The target was a carrier domain-containing protein from Actinomyces, possibly a single domain of it, and the binder was an antibody Fv.

Target sequence: MLTSHKIENDVIAEINDMIGDDIDDISLTKETSLVSVGLNSLMLARLIVNLSEKFDYDPFNEGDYAIVDVHTVGNLVSAYSQNGREV

Starting design: VH: QVQLVQSGGGLVQPGGSLRVSCAASGFTRSNGRMDWVRQAPGKGFEWVGRSESKSYNFTTEYAASVRGRFTISRHTSEDLLYLELNTVKTEDTAVYFCARPRYIRNEDGYIEISGVIWGQGTMVTVSS VL: DIQMTQSPSSVSASVGDRVIITCRASQGILFLLAWYQQKPGRAPRLLIYDSFNLLSGVPSRFSGRGSGTEFTLTINSLQPEDFATYYCQQDYRTPWTFGGGTKVEIK

Co-folded model of the target and the binder:
């Protein structure tokens, strides 16, 4: 059970690292809106750069997923799960 | 209020070992991602390595120039970051800095970078 | 690794002058470029992140711009306290890489 659940855990971990220094605990789920936790377009771009490096895969640069379709934590998880590396 | 305070360092002979420490204080939420950067006398900066946050189980990454010789670790309960320099060479002579970005939520509710917190630097001199 | 080429290596200028520092990346780094100021014996101080975002408390005479591979730091109306060495740094991926520095000297 390492592929999809691990991707979700790492996406949530990266978001929490970006918002956690001075902010109380935030419970993140796949339904959580990225704007609602405070990520504007610049911080979303940073998040995507960090995740793409972490996963060694950039679904947005390769055209597999459009950035304009990213609104929730679950959208990010889905984009990175398209890598097909659930081996 | 937030700060990184460094200690350790000093003079070491080629092939020797020493430890540099970086203590975080004023950070309330996480053992965050932290980096080591060095600056040789009169030179620019070179990234040395990274300790990921607790969320990534403090996994580490190293620059090619130090991989296999340096070890980054930390004490989870005290936000204390270590850099252990082993098998040192004269080219390792530098001021070593620890650094950590700080994110805050602004008045509009958006996350922004409020700065990068740097330690004061620790001099390491490798000389016969 | 992403190479950062910074120019000029030094500049002598008078108080009130406009100083421009250029940084070029060996590959695209989006806007993920920071500018630091360092005075002798001190840790570097972040001035600008994301190419153009001025940190709180940094004077408005500092500005940054650029994206992709080419970036500039501009100091409008140089002040005596701006005597320092300036570095760019890409924050796009590890290893972080820095420009070679620009030493700004006041005539």

The site was mostly helical. It included an acidic stretch from Asp10 to Asp22 with Met18 and Ile19 within it, a loop from Gly38 to Asn40, and a helix bearing Leu42, Met43, Arg46 and Val49. Antibody residues are marked heavy or light and numbered sequentially along each chain; unmarked residues belong to the target. All structures and binding outcomes were predictions from modelling, not measurements.

## Variant 1

Heavy Pro101Glu/Tyr103Arg/Tyr110Val/Ile111Val seemed to leave predicted affinity lower than that of the starting design, which remained the current lead. In CDR-H3, heavy Tyr103 had packed against Met18 and Met43. Arginine hydrogen-bonded to the Met18 backbone but lost Met43 and sat near Arg46, a possible source of repulsion. Heavy Val110 lost contact with Gly38, heavy Val111 kept the isoleucine's contacts, and heavy Glu101 only grazed Asp21.

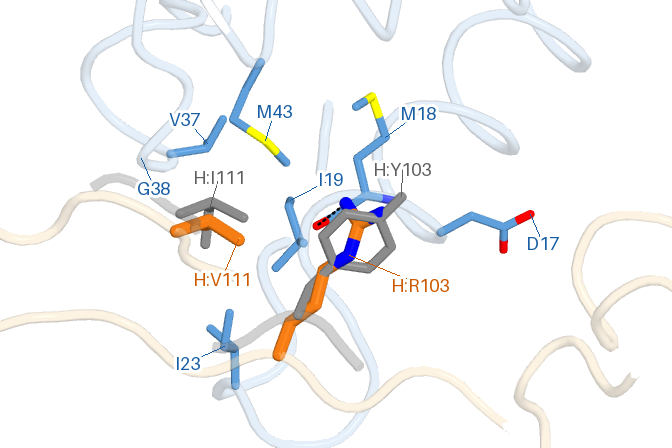
Heavy Ile111Val and Tyr103Arg near Met18, Ile19, Gly38 and Met43, with old side chains gray, new ones orange and target residues blue. Here and below, any dashes link polar atoms that lie close in one sampled model; the description keeps to bonds found in a majority of the models.

## Variant 2

For heavy Ser53Pro/Arg100Tyr/Ile111Leu with light Asp50Ser, predicted affinity was lower than the current lead's. Heavy Pro53 lost serine's hydrogen bond to Asp17, and heavy Tyr100 lost the salt bridge to Asp21. Light Ser50 touched Leu42 but reduced the Arg46 salt bridge to a hydrogen bond. These polar losses probably outweighed the packing that heavy Leu111 added on Met18.

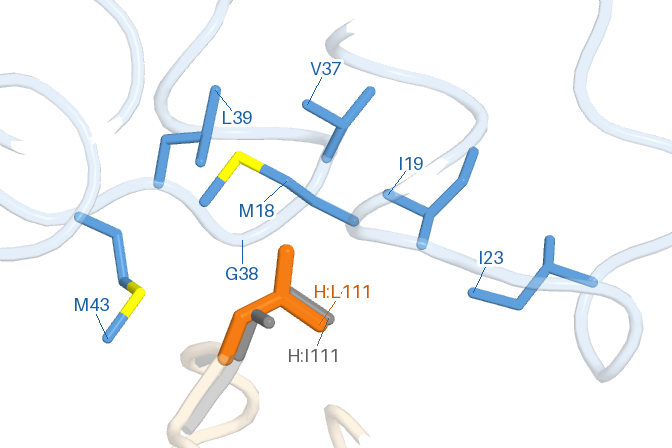
Heavy Ile111Leu beside Met18, Ile19 and Gly38.

## Variant 3

Heavy Arg29Tyr/Pro101Leu/Arg102Glu with light Leu32Arg gave higher predicted affinity and became the current lead. In CDR-L1, light Arg32 kept leucine's packing on Arg46 and Val49 while adding hydrogen bonds to Asn50 and the Arg46 backbone. These plausibly offset the cost of bringing two arginines together, although no edit was tested alone.

In CDR-H1, heavy Tyr29 still lay against Gly20 and Asp21 but gave up a hydrogen bond to the Gly20 backbone and a salt bridge to Asp25. Heavy Leu101 brushed Arg46, and heavy Glu102 made no lasting contact.

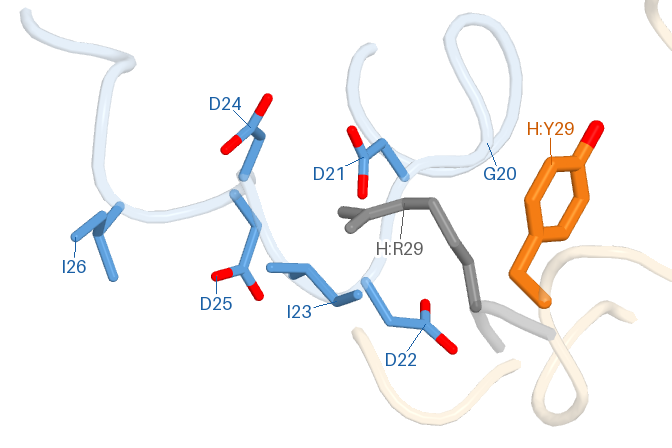
Heavy Arg29Tyr near Gly20, Asp21 and Asp25.

## Variant 4

With heavy Tyr29Val/Tyr103Ser/Gly109Val and light Arg32Lys, predicted binding came out far weaker than for the current lead. The variant could not be placed reliably, so its contacts were unknown. It removed two aromatic rings from the interface and added bulk near Gly38. Lysine also kept arginine's charge without the guanidinium group that can donate several hydrogen bonds at once.

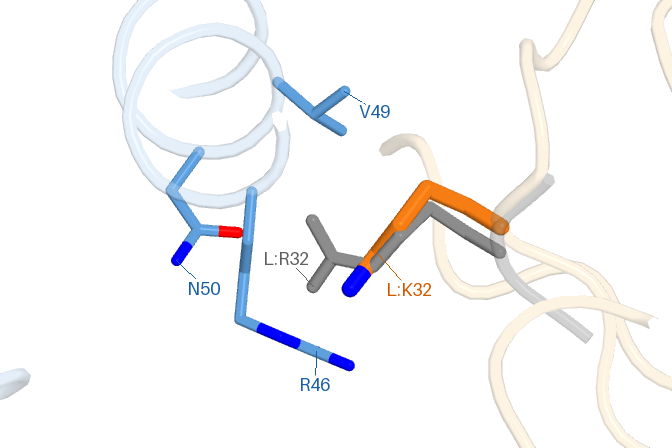
Light Arg32Lys beside Arg46, Val49 and Asn50.

## Variant 5

Heavy Tyr29Arg/Glu52Gly/Leu101Val with light Arg32Leu was predicted to be strongly affinity-reducing. Light Leu32 retained only the packing on Val49. Heavy Gly52 gave up glutamate's salt bridge to Lys54, and heavy Arg33 lost its bridges to Glu14 and Asp17. New hydrogen bonds from heavy Arg29 to Asp17 and Asp21 apparently could not compensate, and heavy Val101 made no stable contact.

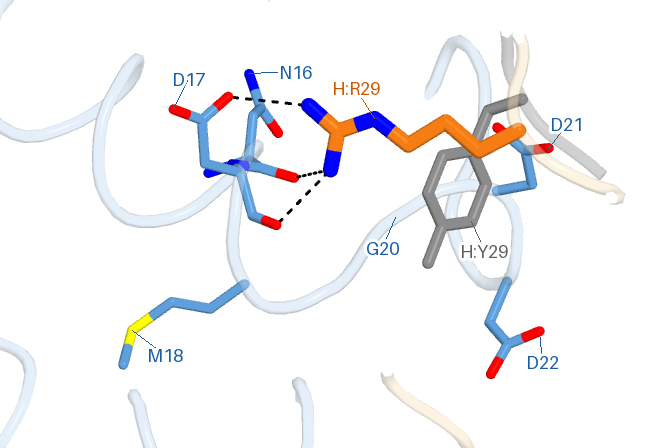
Heavy Tyr29Arg near Asp17, Gly20 and Asp21.

## Variant 6

The verdict on heavy Tyr103Arg with light Arg32Trp was sharply reduced predicted binding. Light Trp32 covered Ala45, Arg46 and Val49 but made neither of arginine's hydrogen bonds, suggesting that bulk was a poor substitute for them. Heavy Arg103 traded tyrosine's packing on Asp17 for hydrogen bonds to the Asp17 and Met18 backbones. Heavy Ile113 also lost contact with Arg46.

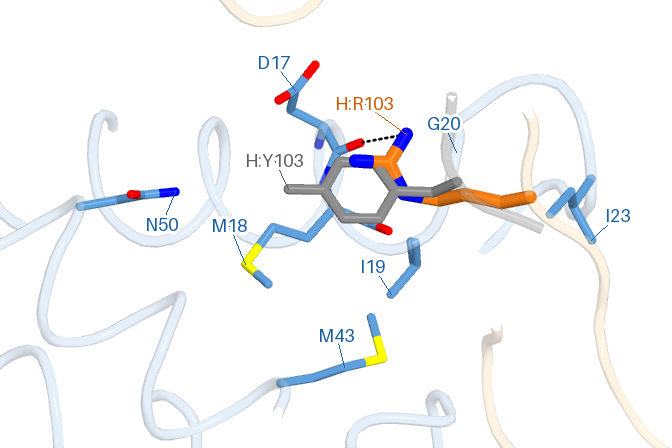
Heavy Tyr103Arg near Asp17, Met18 and Met43.

## Variant 7

Heavy Arg33Lys with light Arg93Tyr appeared to leave predicted affinity about where it was, and the edits were not carried forward. Heavy Lys33 kept both salt bridges, to Glu14 and Asp17, so positive charge seemed to be the main need there. Light Tyr93 still packed on Glu53 but lost arginine's bridge to Asp56, while heavy Arg105 gained one to Asp22.

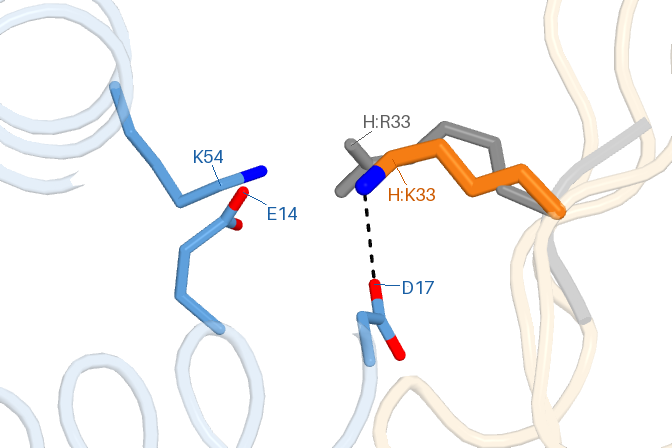
Heavy Arg33Lys among Glu14, Asp17 and Lys54.

## Variant 8

Heavy Glu52Asp/Tyr103Asp had far lower predicted affinity than the current lead, and no dependable pose emerged. The shorter heavy Asp52 may have fallen short of Lys54. Heavy Asp103 put a negative charge where a ring had rested on Asp17 and Met18, a likely mismatch for both an acid and a hydrophobic side chain.

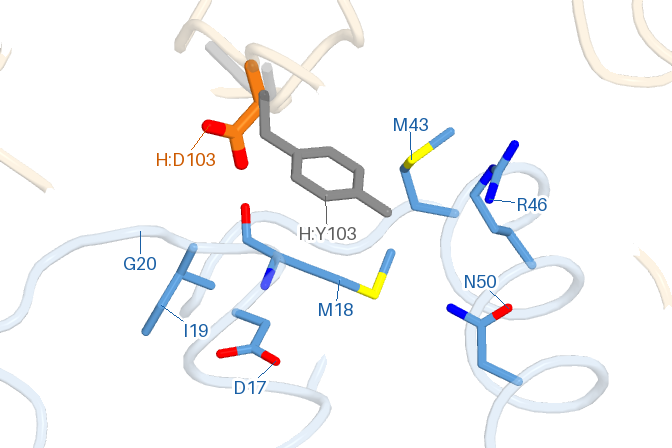
Heavy Tyr103Asp near Asp17 and Met18, with the variant laid onto the earlier design's pose.

## Variant 9

Heavy Tyr29Arg/Ser53Asp/Gly109Ser/Ile111Pro fell far below the current lead in predicted affinity. Its placement was uncertain, leaving only chemical inference. Heavy Ile111 had packed on Ile19, Gly38, Leu39 and Met43 and formed a backbone hydrogen bond with Gly38. Proline, with its constrained backbone and no amide hydrogen, could have disrupted this arrangement. Heavy Asp53 also replaced a hydrogen-bond partner of Asp17 with a like charge.

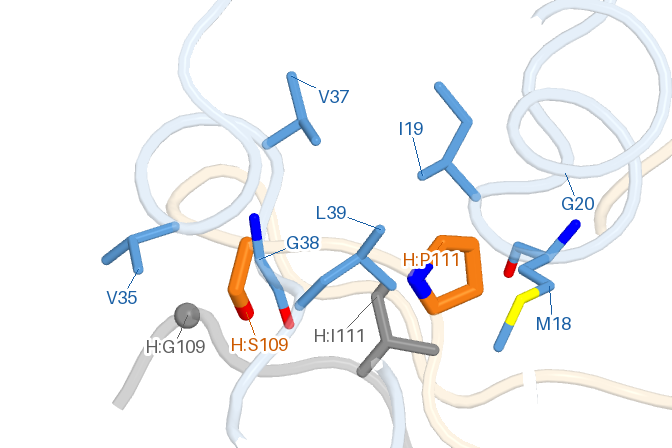
Heavy Ile111Pro and Gly109Ser near Ile19, Gly38 and Leu39, with the variant superposed on the earlier design's pose.

## Variant 10

With heavy Tyr56Arg/Tyr103Asn/Tyr110Glu and light Arg32Phe, modelled binding came out much weaker. In CDR-H2, heavy Arg56 formed a salt bridge with Glu14 but lost tyrosine's packing and backbone hydrogen bond at Asp10. Heavy Asn103 and heavy Glu110 gained hydrogen bonds to Met18 and Asn40, respectively, while shedding packing. Light Phe32, like tryptophan, packed without hydrogen bonding. The new polar contacts seemingly did not repay these losses.

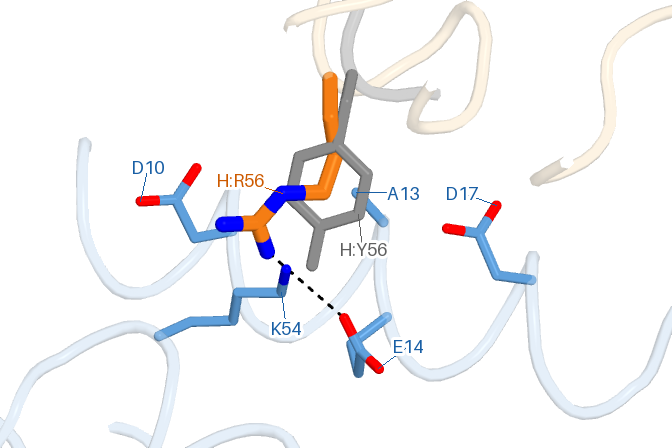
Heavy Tyr56Arg near Asp10, Ala13, Glu14 and Lys54.

## Variant 11

Light Arg32Trp/Asp91Glu was strongly affinity-reducing in the prediction. Light Glu91 preserved the salt bridge to Arg46. Light Trp32 again lacked the hydrogen bonds to Arg46 and Asn50, and neighbouring light Phe31 lost Ala45 and Val49. Tryptophan was therefore the likelier cause, though a cost from the longer acid could not be excluded.

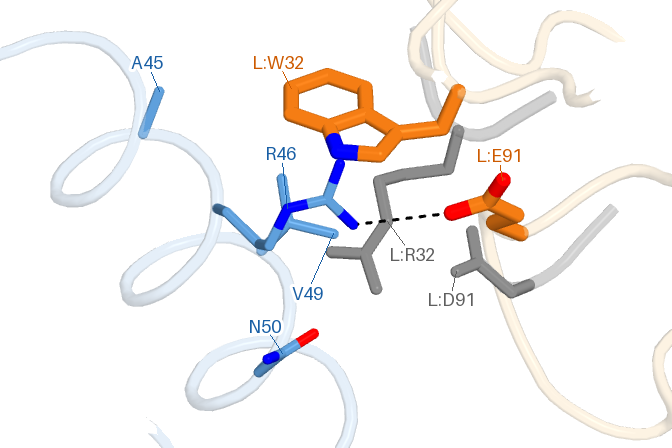
Light Arg32Trp and Asp91Glu near Ala45, Arg46, Val49 and Asn50.

## Variant 12

The verdict on heavy Leu101Tyr with light Tyr49Leu was improved predicted binding, and this variant became the current lead. Direct contacts did not explain the gain. Heavy position 101 and light framework position 49 only skimmed Arg46 before and after, and the latter lost a faint contact with Met43. The effect may have been indirect: heavy Tyr29 gained a hydrogen bond to Asp17 and light Phe31 gained packing on Leu42 and Arg46, although heavy Ile111 lost Leu39 and Met43.

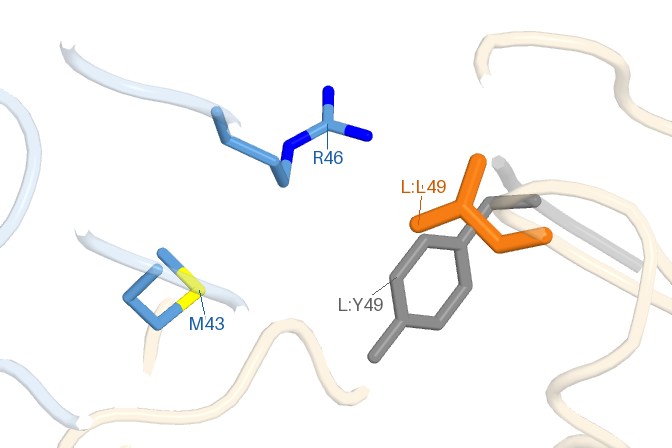
Light Tyr49Leu near Met43 and Arg46.

## Variant 13

Heavy Tyr56Phe with light Asp50Gln seemed to leave predicted affinity far lower than the current lead's, with no trustworthy pose. Heavy Tyr56 had hydrogen-bonded to Asp10 and Glu14, and light Asp50 had formed a salt bridge with Arg46. The edits roughly preserved shape while removing a hydroxyl and a charge, and either loss could have been responsible.

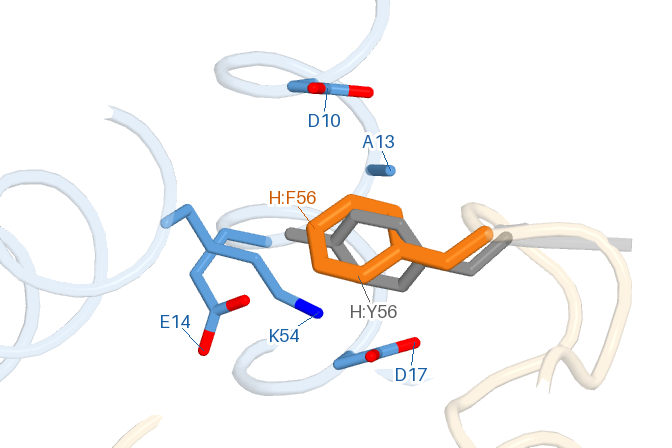
Heavy Tyr56Phe near Asp10, Glu14 and Lys54, with the variant overlaid on the earlier design's pose.

## Variant 14

Predicted affinity for heavy Tyr56Lys/Arg105Ile was far below the current lead's, and the binding geometry was unresolved. Lysine offered a charge suited to the nearby acids but no ring to lie across Ala13 and Lys54. The isoleucine side chain could not reproduce the hydrogen bond from heavy Arg105 to the Val37 backbone.

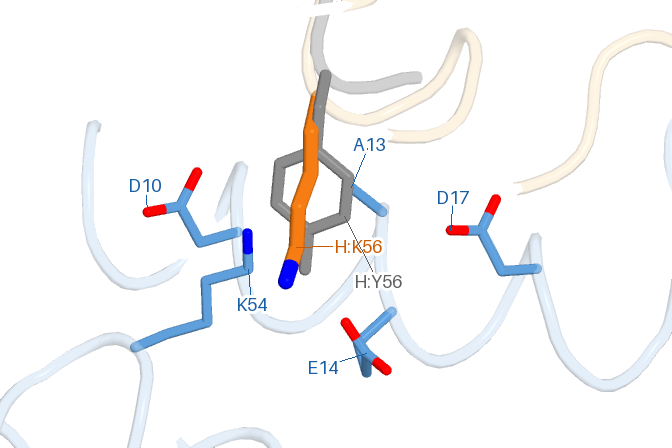
Heavy Tyr56Lys near Asp10, Ala13, Glu14 and Lys54, with the variant set onto the earlier design's pose.

## Variant 15

Heavy Tyr101Asp/Arg105Leu gave much lower predicted affinity than the current lead. Heavy Leu105 lost the Val37 hydrogen bond and found no replacement contact. Heavy Asp101 only grazed Arg46, forming no salt bridge. Light Phe31 lost its packing on Leu42 and light Arg32 its packing on Arg46, so the cost may have spread beyond the edited positions.

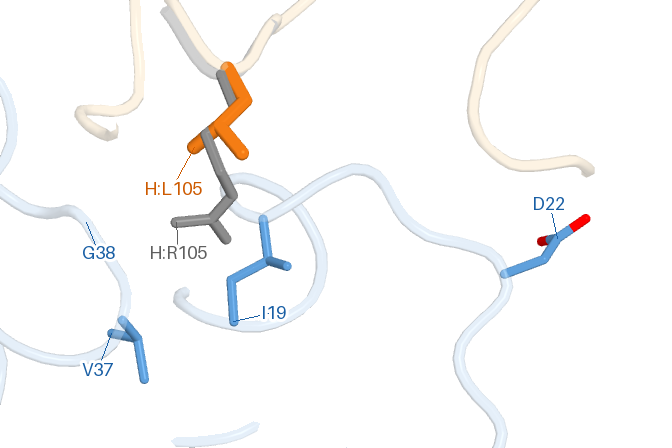
Heavy Arg105Leu near Asp22, Val37 and Gly38.

## The final design and the target's preferences

Variant 12 was the best design overall, with a confidently modelled interface and higher predicted affinity than the start. It carried heavy Arg29Tyr/Pro101Tyr/Arg102Glu and light Leu32Arg/Tyr49Leu.

Final design: VH: QVQLVQSGGGLVQPGGSLRVSCAASGFTYSNGRMDWVRQAPGKGFEWVGRSESKSYNFTTEYAASVRGRFTISRHTSEDLLYLELNTVKTEDTAVYFCARYEYIRNEDGYIEISGVIWGQGTMVTVSS VL: DIQMTQSPSSVSASVGDRVIITCRASQGILFRLAWYQQKPGRAPRLLILDSFNLLSGVPSRFSGRGSGTEFTLTINSLQPEDFATYYCQQDYRTPWTFGGGTKVEIK

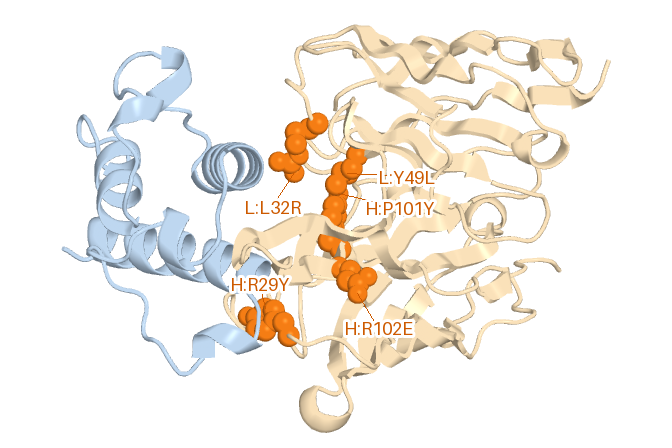
The final complex, with the target pale blue, the binder pale orange and side chains that differ from the start as orange spheres.

Because edits always came in groups, preferences at single positions remained inferences. Around Arg46, the predictions favored acids at light 50 and 91, aromatic packing from light Phe31, and light Arg32 hydrogen-bonding to Asn50 and the Arg46 backbone. Every variant that replaced light Arg32 was predicted to bind far more weakly.

Along the acidic helix, they favored tyrosine at heavy 29 and 56, a small hydrogen-bond donor at heavy 53, arginine or lysine at heavy 33, and heavy Glu52 to reach Lys54. In CDR-H3, they favored Tyr103 over the target's methionines, Arg105 bonded to Val37, and Tyr110 and Ile111 against the Gly38 loop.

The predictions argued against trading the interface tyrosines for small or charged residues, swapping hydrogen-bonding arginines for hydrophobic ones, neutralizing light Asp50, or putting proline at heavy 53 or 111.